# Design review: a nanobody against a bacterial MarR-type protein

Target, a bacterial HTH marR-type domain-containing protein: MPLDPEASPGFLLWHATLRWQRDIARALAPLDLTHVQFVLLATAWWMNEHGEDPNQLALARRAGTDVKMTSQVLRRLEDKELLRREVDPADTRARLLKVTGRGAALAREAVAAVEAVDAAFFEPAGDPAALLAMLRPLADPGQQCGDATAAGRSSGPGRCSTR

Starting nanobody (VHH): QVQLVESGGGSVQAGGSLRLSCAASGRTPSIITMAWFRQAPGKERENVAVIRWMSGRTYYAESVKGRFTISRDNAKNTVYLQMNSLKPEDTAVYYCAAGQYFGGGVTKPSVYEYWGQGTQVTVSS

The predicted pose of the binder on its target:
Amino acid sequence: MPLDPEASPGFLLWHATLRWQRDIARALAPLDLTHVQFVLLATAWWMNEHGEDPNQLALARRAGTDVKMTSQVLRRLEDKELLRREVDPADTRARLLKVTGRGAALAREAVAAVEAVDAAFFEPAGDPAALLAMLRPLADPGQQCGDATAAGRSSGPGRCSTR
Amino acid sequence: QVQLVESGGGSVQAGGSLRLSCAASGRTPSIITMAWFRQAPGKERENVAVIRWMSGRTYYAESVKGRFTISRDNAKNTVYLQMNSLKPEDTAVYYCAAGQYFGGGVTKPSVYEYWGQGTQVTVSS
Repeated sequence: MPLDPEASPGFLLWHATLRWQRDIARALAPLDLTHVQFVLLATAWWMNEHGEDPNQLALARRAGTDVKMTSQVLRRLEDKELLRREVDPADTRARLLKVTGRGAALAREAVAAVEAVDAAFFEPAGDPAALLAMLRPLADPGQQCGDATAAGRSSGPGRCSTR
Repeated sequence: QVQLVESGGGSVQAGGSLRLSCAASGRTPSIITMAWFRQAPGKERENVAVIRWMSGRTYYAESVKGRFTISRDNAKNTVYLQMNSLKPEDTAVYYCAAGQYFGGGVTKPSVYEYWGQGTQVTVSS
């Protein structure tokens, strides 16, 4: 018997994710950003906006991205002059990430584009509160509040009360 | 925790103006959407305006478009609702709401985790 994808939550999640990522990529293409470049740029920008200049590990943790991939993507964002690394005066072995003026303007525009994609993509799911209630335990099973993020479903700013 | 405190309510004659303020305190970096809702006696709570904090995009109920403006002051962690050309139908308790939700459906109360206590607006004819 062929697998019925309508009966498999995992299969549906996989296909929904692929569709979502394609829609995000299409929206970000005019801005010359990949999805992961957007995630890291927007996360760093929002942290800077709230007085935090993260190092690479702090950014990767907040964004929910792999450390090695984070390093590679940050190099590309630096090459695009969207962020820069500065020596931490309190620890000269550490580099702090600061989004440039160009990076901030691009992040704001990219966030608006992604907001529009997410609004359209999740509209058929109906009640947003019910959708969040289903997704949060899957995304963060440790009883942490599943905060929505500016970078799609990766960890942007604003986790709730759990640590 | 985020605490929201509304101010600026009061009584005004039709055609007048009021400016509501909503000051946010606590863990405000978690807020990415803020909104104003209102509830008239005997009616359900309804959305008036939404502002997406990161992008700055705004949305308005049809009944208030062109008359009300939602805005923010990042330095004060404050959202405003400028209400011009007020009508008796605008009489209600106005509530500020804040949430972490990024997706669509931002006119629904269920997407907002934090609420103020409300401020009364009364518009007399």

The site spanned the target's helical W45, W46 and H50, a helical stretch from V111 to D118, and P128, L132 and R136. The binder's CDR1 met the first patch, CDR2 bridged the first two, and CDR3 covered the last two. Numbering is sequential along each chain rather than by an antibody scheme.

All structures and outcomes were computed, and none was confirmed by experiment. Each candidate was compared with the parent sequence, the best design up to that point. Edits always name binder residues.

## 1. F102Y

Introducing F102Y brought a large decline in predicted binding. In CDR3, F102 had rested against target V111, V114, E115 and D118, whereas the tyrosine variant could not be placed reliably. The partly hydrophobic site may have left its hydroxyl without room or a partner.

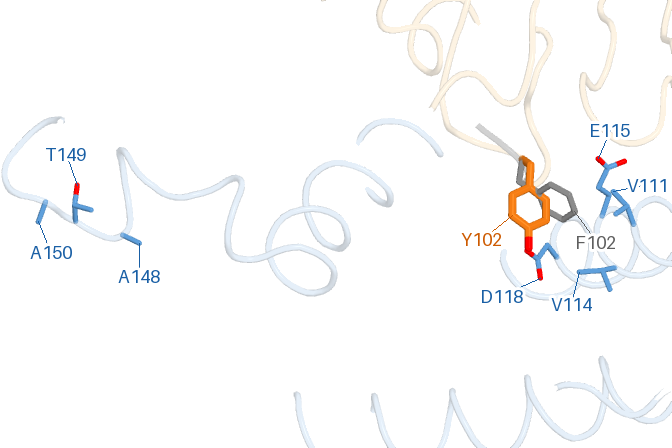
F102Y near target V111, V114, E115 and D118, with the old side chain gray, the new one orange and target residues blue. Dashes in these pictures mark polar contacts in a single prediction; a bond that most other predictions lack is treated as absent in the text.

## 2. Y101F

Carrying Y101F, the binder was predicted to bind worse than the parent sequence. Y101 had lain against target P128 and L132, and removing its hydroxyl left the binding mode uncertain. Those nonpolar contacts do not explain why the hydroxyl mattered.

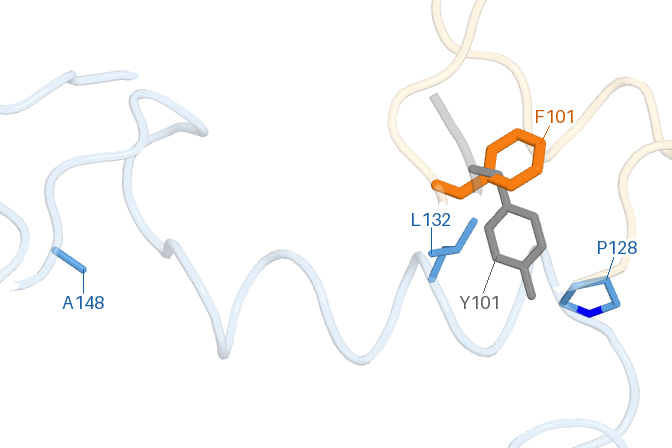
Y101F near target P128 and L132.

## 3. W53L/S110Y

With W53L/S110Y, the candidate was modelled as a weaker binder. In CDR2, leucine kept the tryptophan's contact with target W46. In CDR3, Y110 settled against target P128 and A129, which serine had hardly engaged, but the binder shifted and its K108 left P128. Neither edit was tested alone.

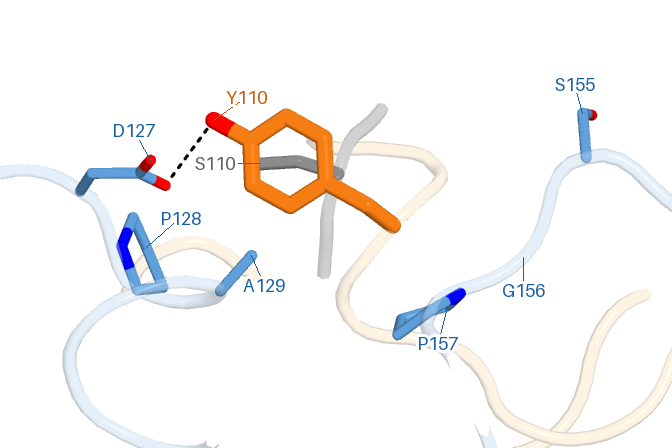
S110Y near target D127, P128 and A129.

## 4. P29F

When P29F was made, predicted binding went up. This CDR1 proline had touched only target H50. In an adjusted pose, F29 reached target W46, M47, H50 and R62 and formed a backbone hydrogen bond to W46. The broad ring probably suited these aromatic and long side chains. This candidate became the parent sequence.

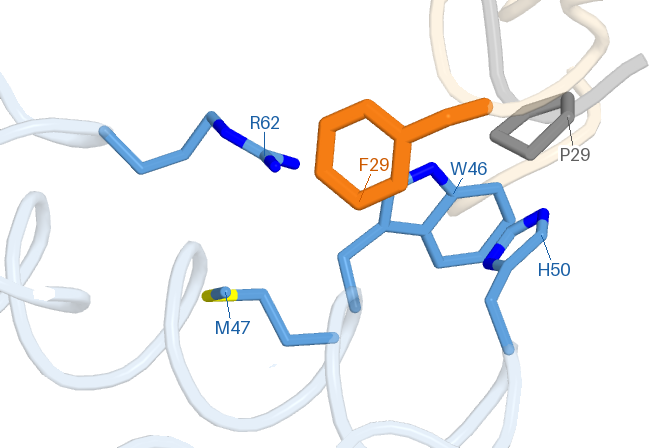
P29F near target W46, M47, H50 and R62.

## 5. R52K/G104A

The R52K/G104A variant lost much of its predicted affinity. Lysine lay against target E115, as arginine had. In CDR3, G104 had grazed target A119 and P128, while alanine made no lasting contact. The binder moved, separating its F29 from target H50 and its F102 from target V111.

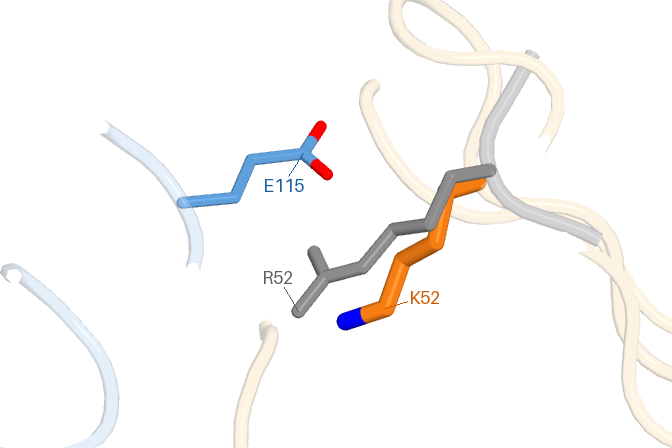
R52K near target E115.

## 6. G104A

With only G104A in place, the binder was expected to bind far worse. No dependable pose emerged, so one added methyl group was enough for a large loss. Since glycine had made so little contact, its value may have lain in the loop shapes it permits.

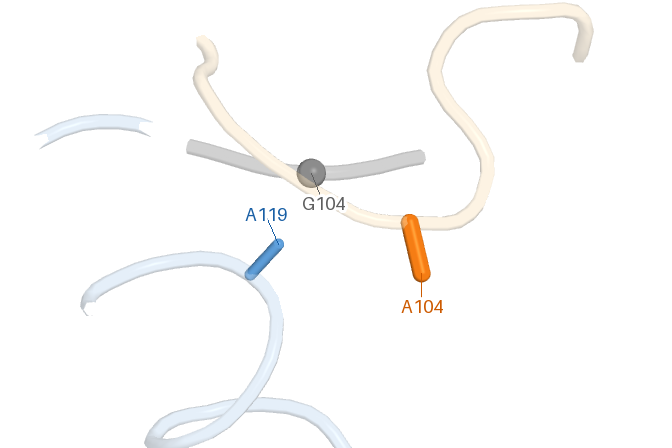
G104A near target A119.

## 7. Q100E/G104A

Introducing Q100E/G104A produced a steep decline in computed binding. Glutamate formed a salt bridge with target R136, where glutamine had made no stable contact, and A104 met target A119 in a shifted pose. The new charge pair apparently could not offset losing the glycine.

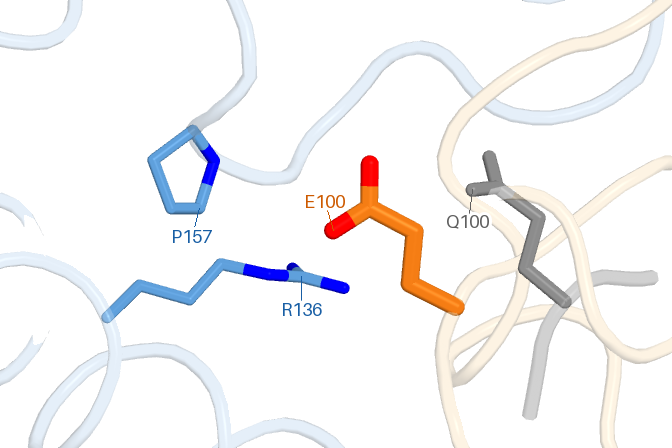
Q100E near target R136.

## 8. G104W

Carrying G104W, the binder was predicted to bind worse than the parent sequence. Tryptophan spread over target A119, F122, P128, L131 and nearby residues, and hydrogen-bonded to the target's G126 backbone. However, the binder moved and its F102 lost target V111 and V114. The new surface seemed to come at the expense of established packing.

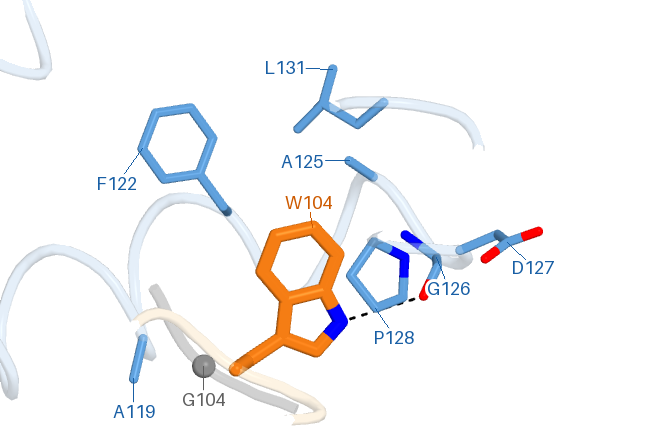
G104W near target A119, F122, G126, P128 and L131.

## 9. S55T/Y114I

With S55T/Y114I, the candidate was modelled as a far weaker binder and had no trustworthy pose. In CDR2, S55 had sat against target A112, with a hydrogen bond to target E115 and a backbone one to target R108. Binder Y114 had made no consistent contact. Threonine's methyl may have crowded the site, though the edits were not separated.

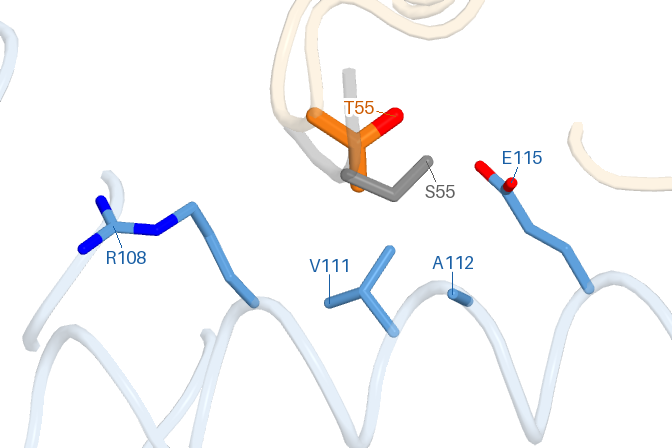
S55T near target R108, A112 and E115.

## 10. G56R

When G56R was made, predicted binding stayed about level. This CDR2 glycine had only brushed target R108. Arginine packed against it but brought two positive charges together, and the effects may have cancelled. The edit was not kept.

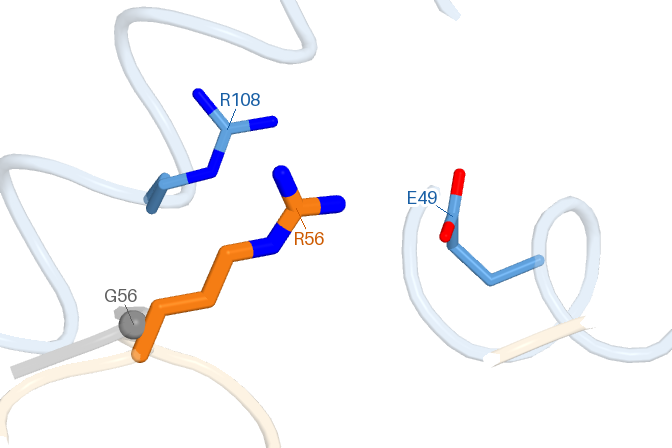
G56R near target E49 and R108.

## 11. R52K/W53I

The R52K/W53I variant gained predicted affinity. K52 still met target E115 and I53 still met target W46, although the pose changed. The unchanged partners do not explain the gain, and neither edit can be credited alone. Both were carried into the new parent sequence.

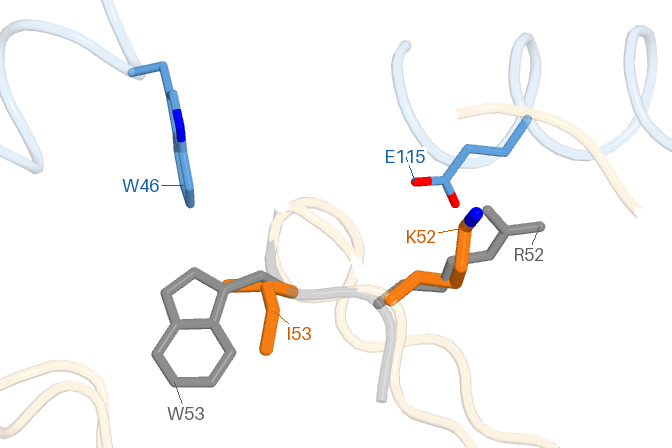
R52K/W53I near target E115 and W46.

## 12. G104E

With G104E in place, the binder was expected to bind far worse. Like glycine, glutamate only skimmed target A119 and P128, and the binder shifted. A charge offered little to these nonpolar residues, and the loop again may have needed glycine's backbone freedom.

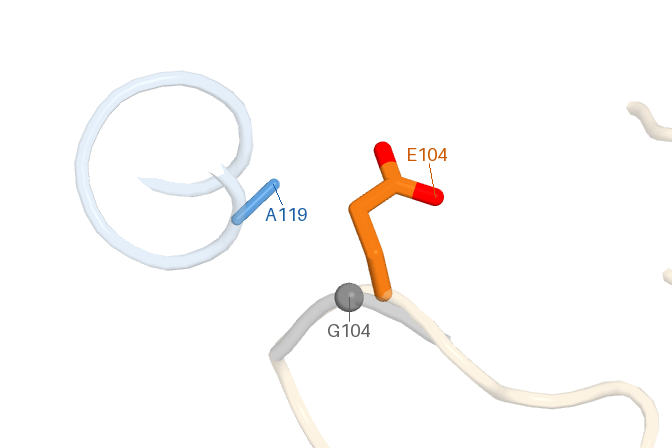
G104E near target A119.

## 13. Q100R/G104D

Introducing Q100R/G104D led to a sharp decline in predicted binding. R100 placed a positive charge near target R136, which glutamine had not engaged. D104 met target A119, and binder K108 reached target P128 as the pose moved. Repulsion, loss of the glycine or both could have been responsible.

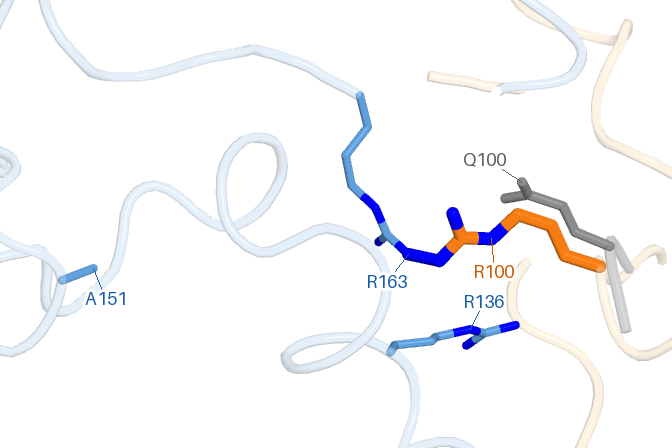
Q100R near target R136.

## 14. F29E/V106S

Carrying F29E/V106S, the binder was predicted to bind worse than the parent sequence. E29 kept the backbone hydrogen bond to target W46 but packed only against target H50. Neither residue at binder position 106 held a contact. The pose shifted and binder Y101 lost target L132. Losing the ring was a plausible, though not isolated, cause.

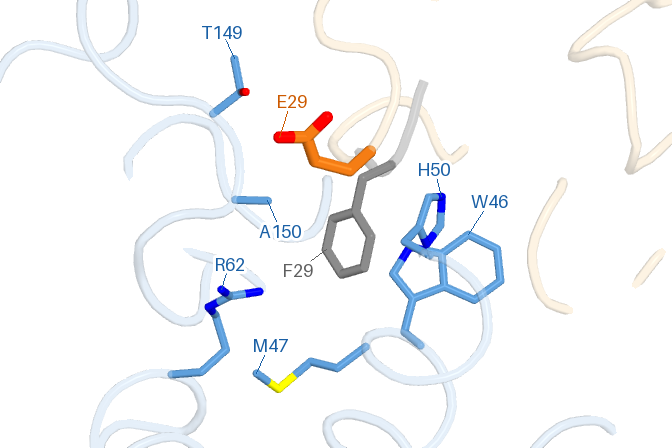
F29E near target W46, M47, H50 and R62.

## 15. S55W

With S55W, the candidate was modelled as a far weaker binder. Serine's bonds to target R108 and E115 gave way to a complex with no reliable arrangement. Tryptophan was probably too bulky for a position so close to the helix.

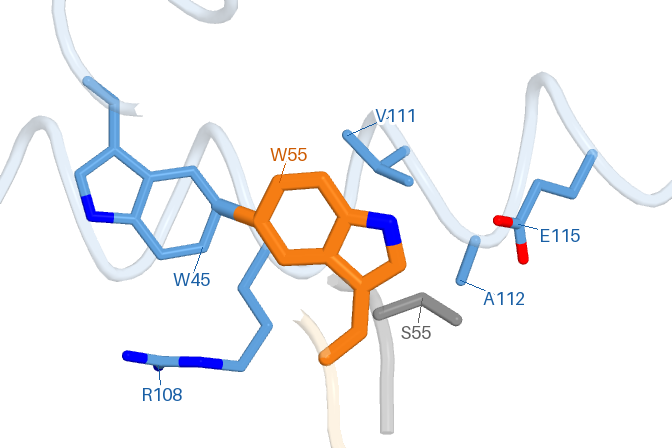
S55W near target R108, A112 and E115.

## 16. F29T

When F29T was made, predicted binding went down. Threonine retained target H50 but lost W46, M47, R62 and the backbone hydrogen bond. Binder F102 picked up target S154 in the altered pose, apparently too little to compensate. This single edit supported the value of a large ring here.

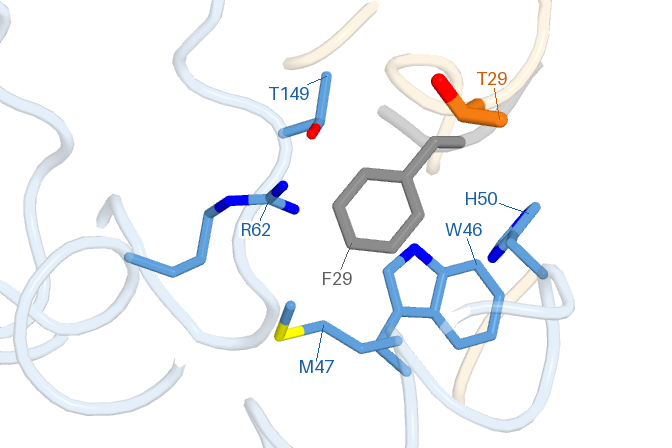
F29T near target W46, M47, H50 and R62.

## 17. I53H/S55Y

The I53H/S55Y variant lost a great deal of predicted affinity. It replaced a hydrophobic contact with target W46 and the small hydrogen-bonding partner of target E115, and could not be positioned with confidence. Crowding at 55 would fit the other substitutions there, but histidine may also have contributed.

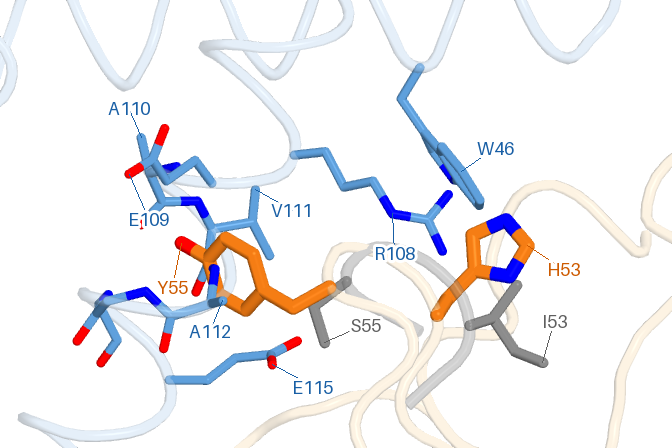
I53H/S55Y laid onto the parent sequence's pose, near target W46, R108, A112 and E115.

## 18. R27K/S30R

With R27K/S30R in CDR1, the binder was expected to bind better. K27 gave up arginine's faint contact with target A150. As the pose adjusted, R30 packed against and hydrogen-bonded to T149 in a target loop, where serine had made no firm contact. Its longer reach may have helped, but the edits were only tested together. Both were kept.

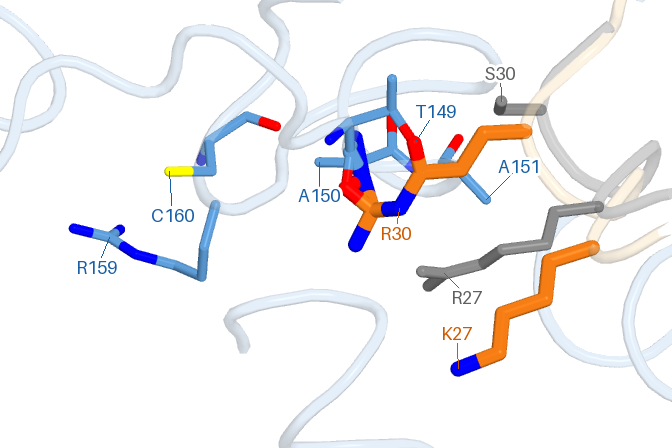
R27K/S30R near target T149 and A150.

The best design carried R27K/P29F/S30R/R52K/W53I. It was predicted to bind far better than the starting nanobody, with a confidently modelled interface.

Final sequence: QVQLVESGGGSVQAGGSLRLSCAASGKTFRIITMAWFRQAPGKERENVAVIKIMSGRTYYAESVKGRFTISRDNAKNTVYLQMNSLKPEDTAVYYCAAGQYFGGGVTKPSVYEYWGQGTQVTVSS

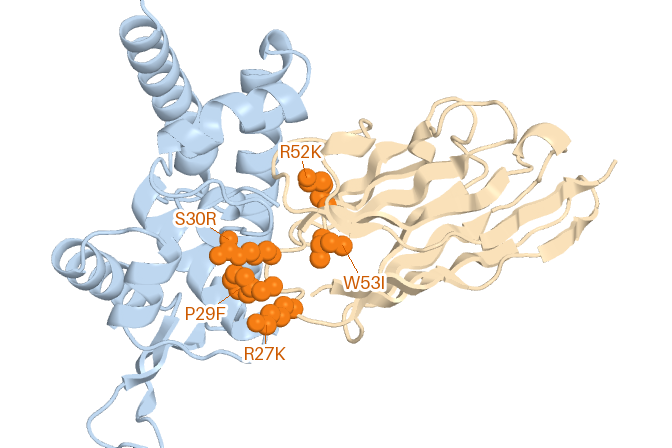
The final complex, with the target pale blue, the binder pale orange and the side chains that differ from the start as orange spheres.

For this target, the predictions favored hydrophobic cover around its W46: an aromatic ring at binder position 29, which also reached target M47, H50 and R62, supported by binder I32, I53 and M54. Along the target's R108 to D118 helix, they favored a small hydrogen-bonding serine at 55 and phenylalanine at 102. Tyrosine was preferred at 101, against target P128 and L132, and glycine at 104. K52/I53 and K27/R30 were supported only as pairs, with K52 beside target E115 and R30 reaching target T149.

The predictions argued against replacing G104, adding bulk at 55, putting small or acidic residues at 29, or exchanging phenylalanine and tyrosine at 101 or 102. New contacts that displaced existing packing were also worth avoiding.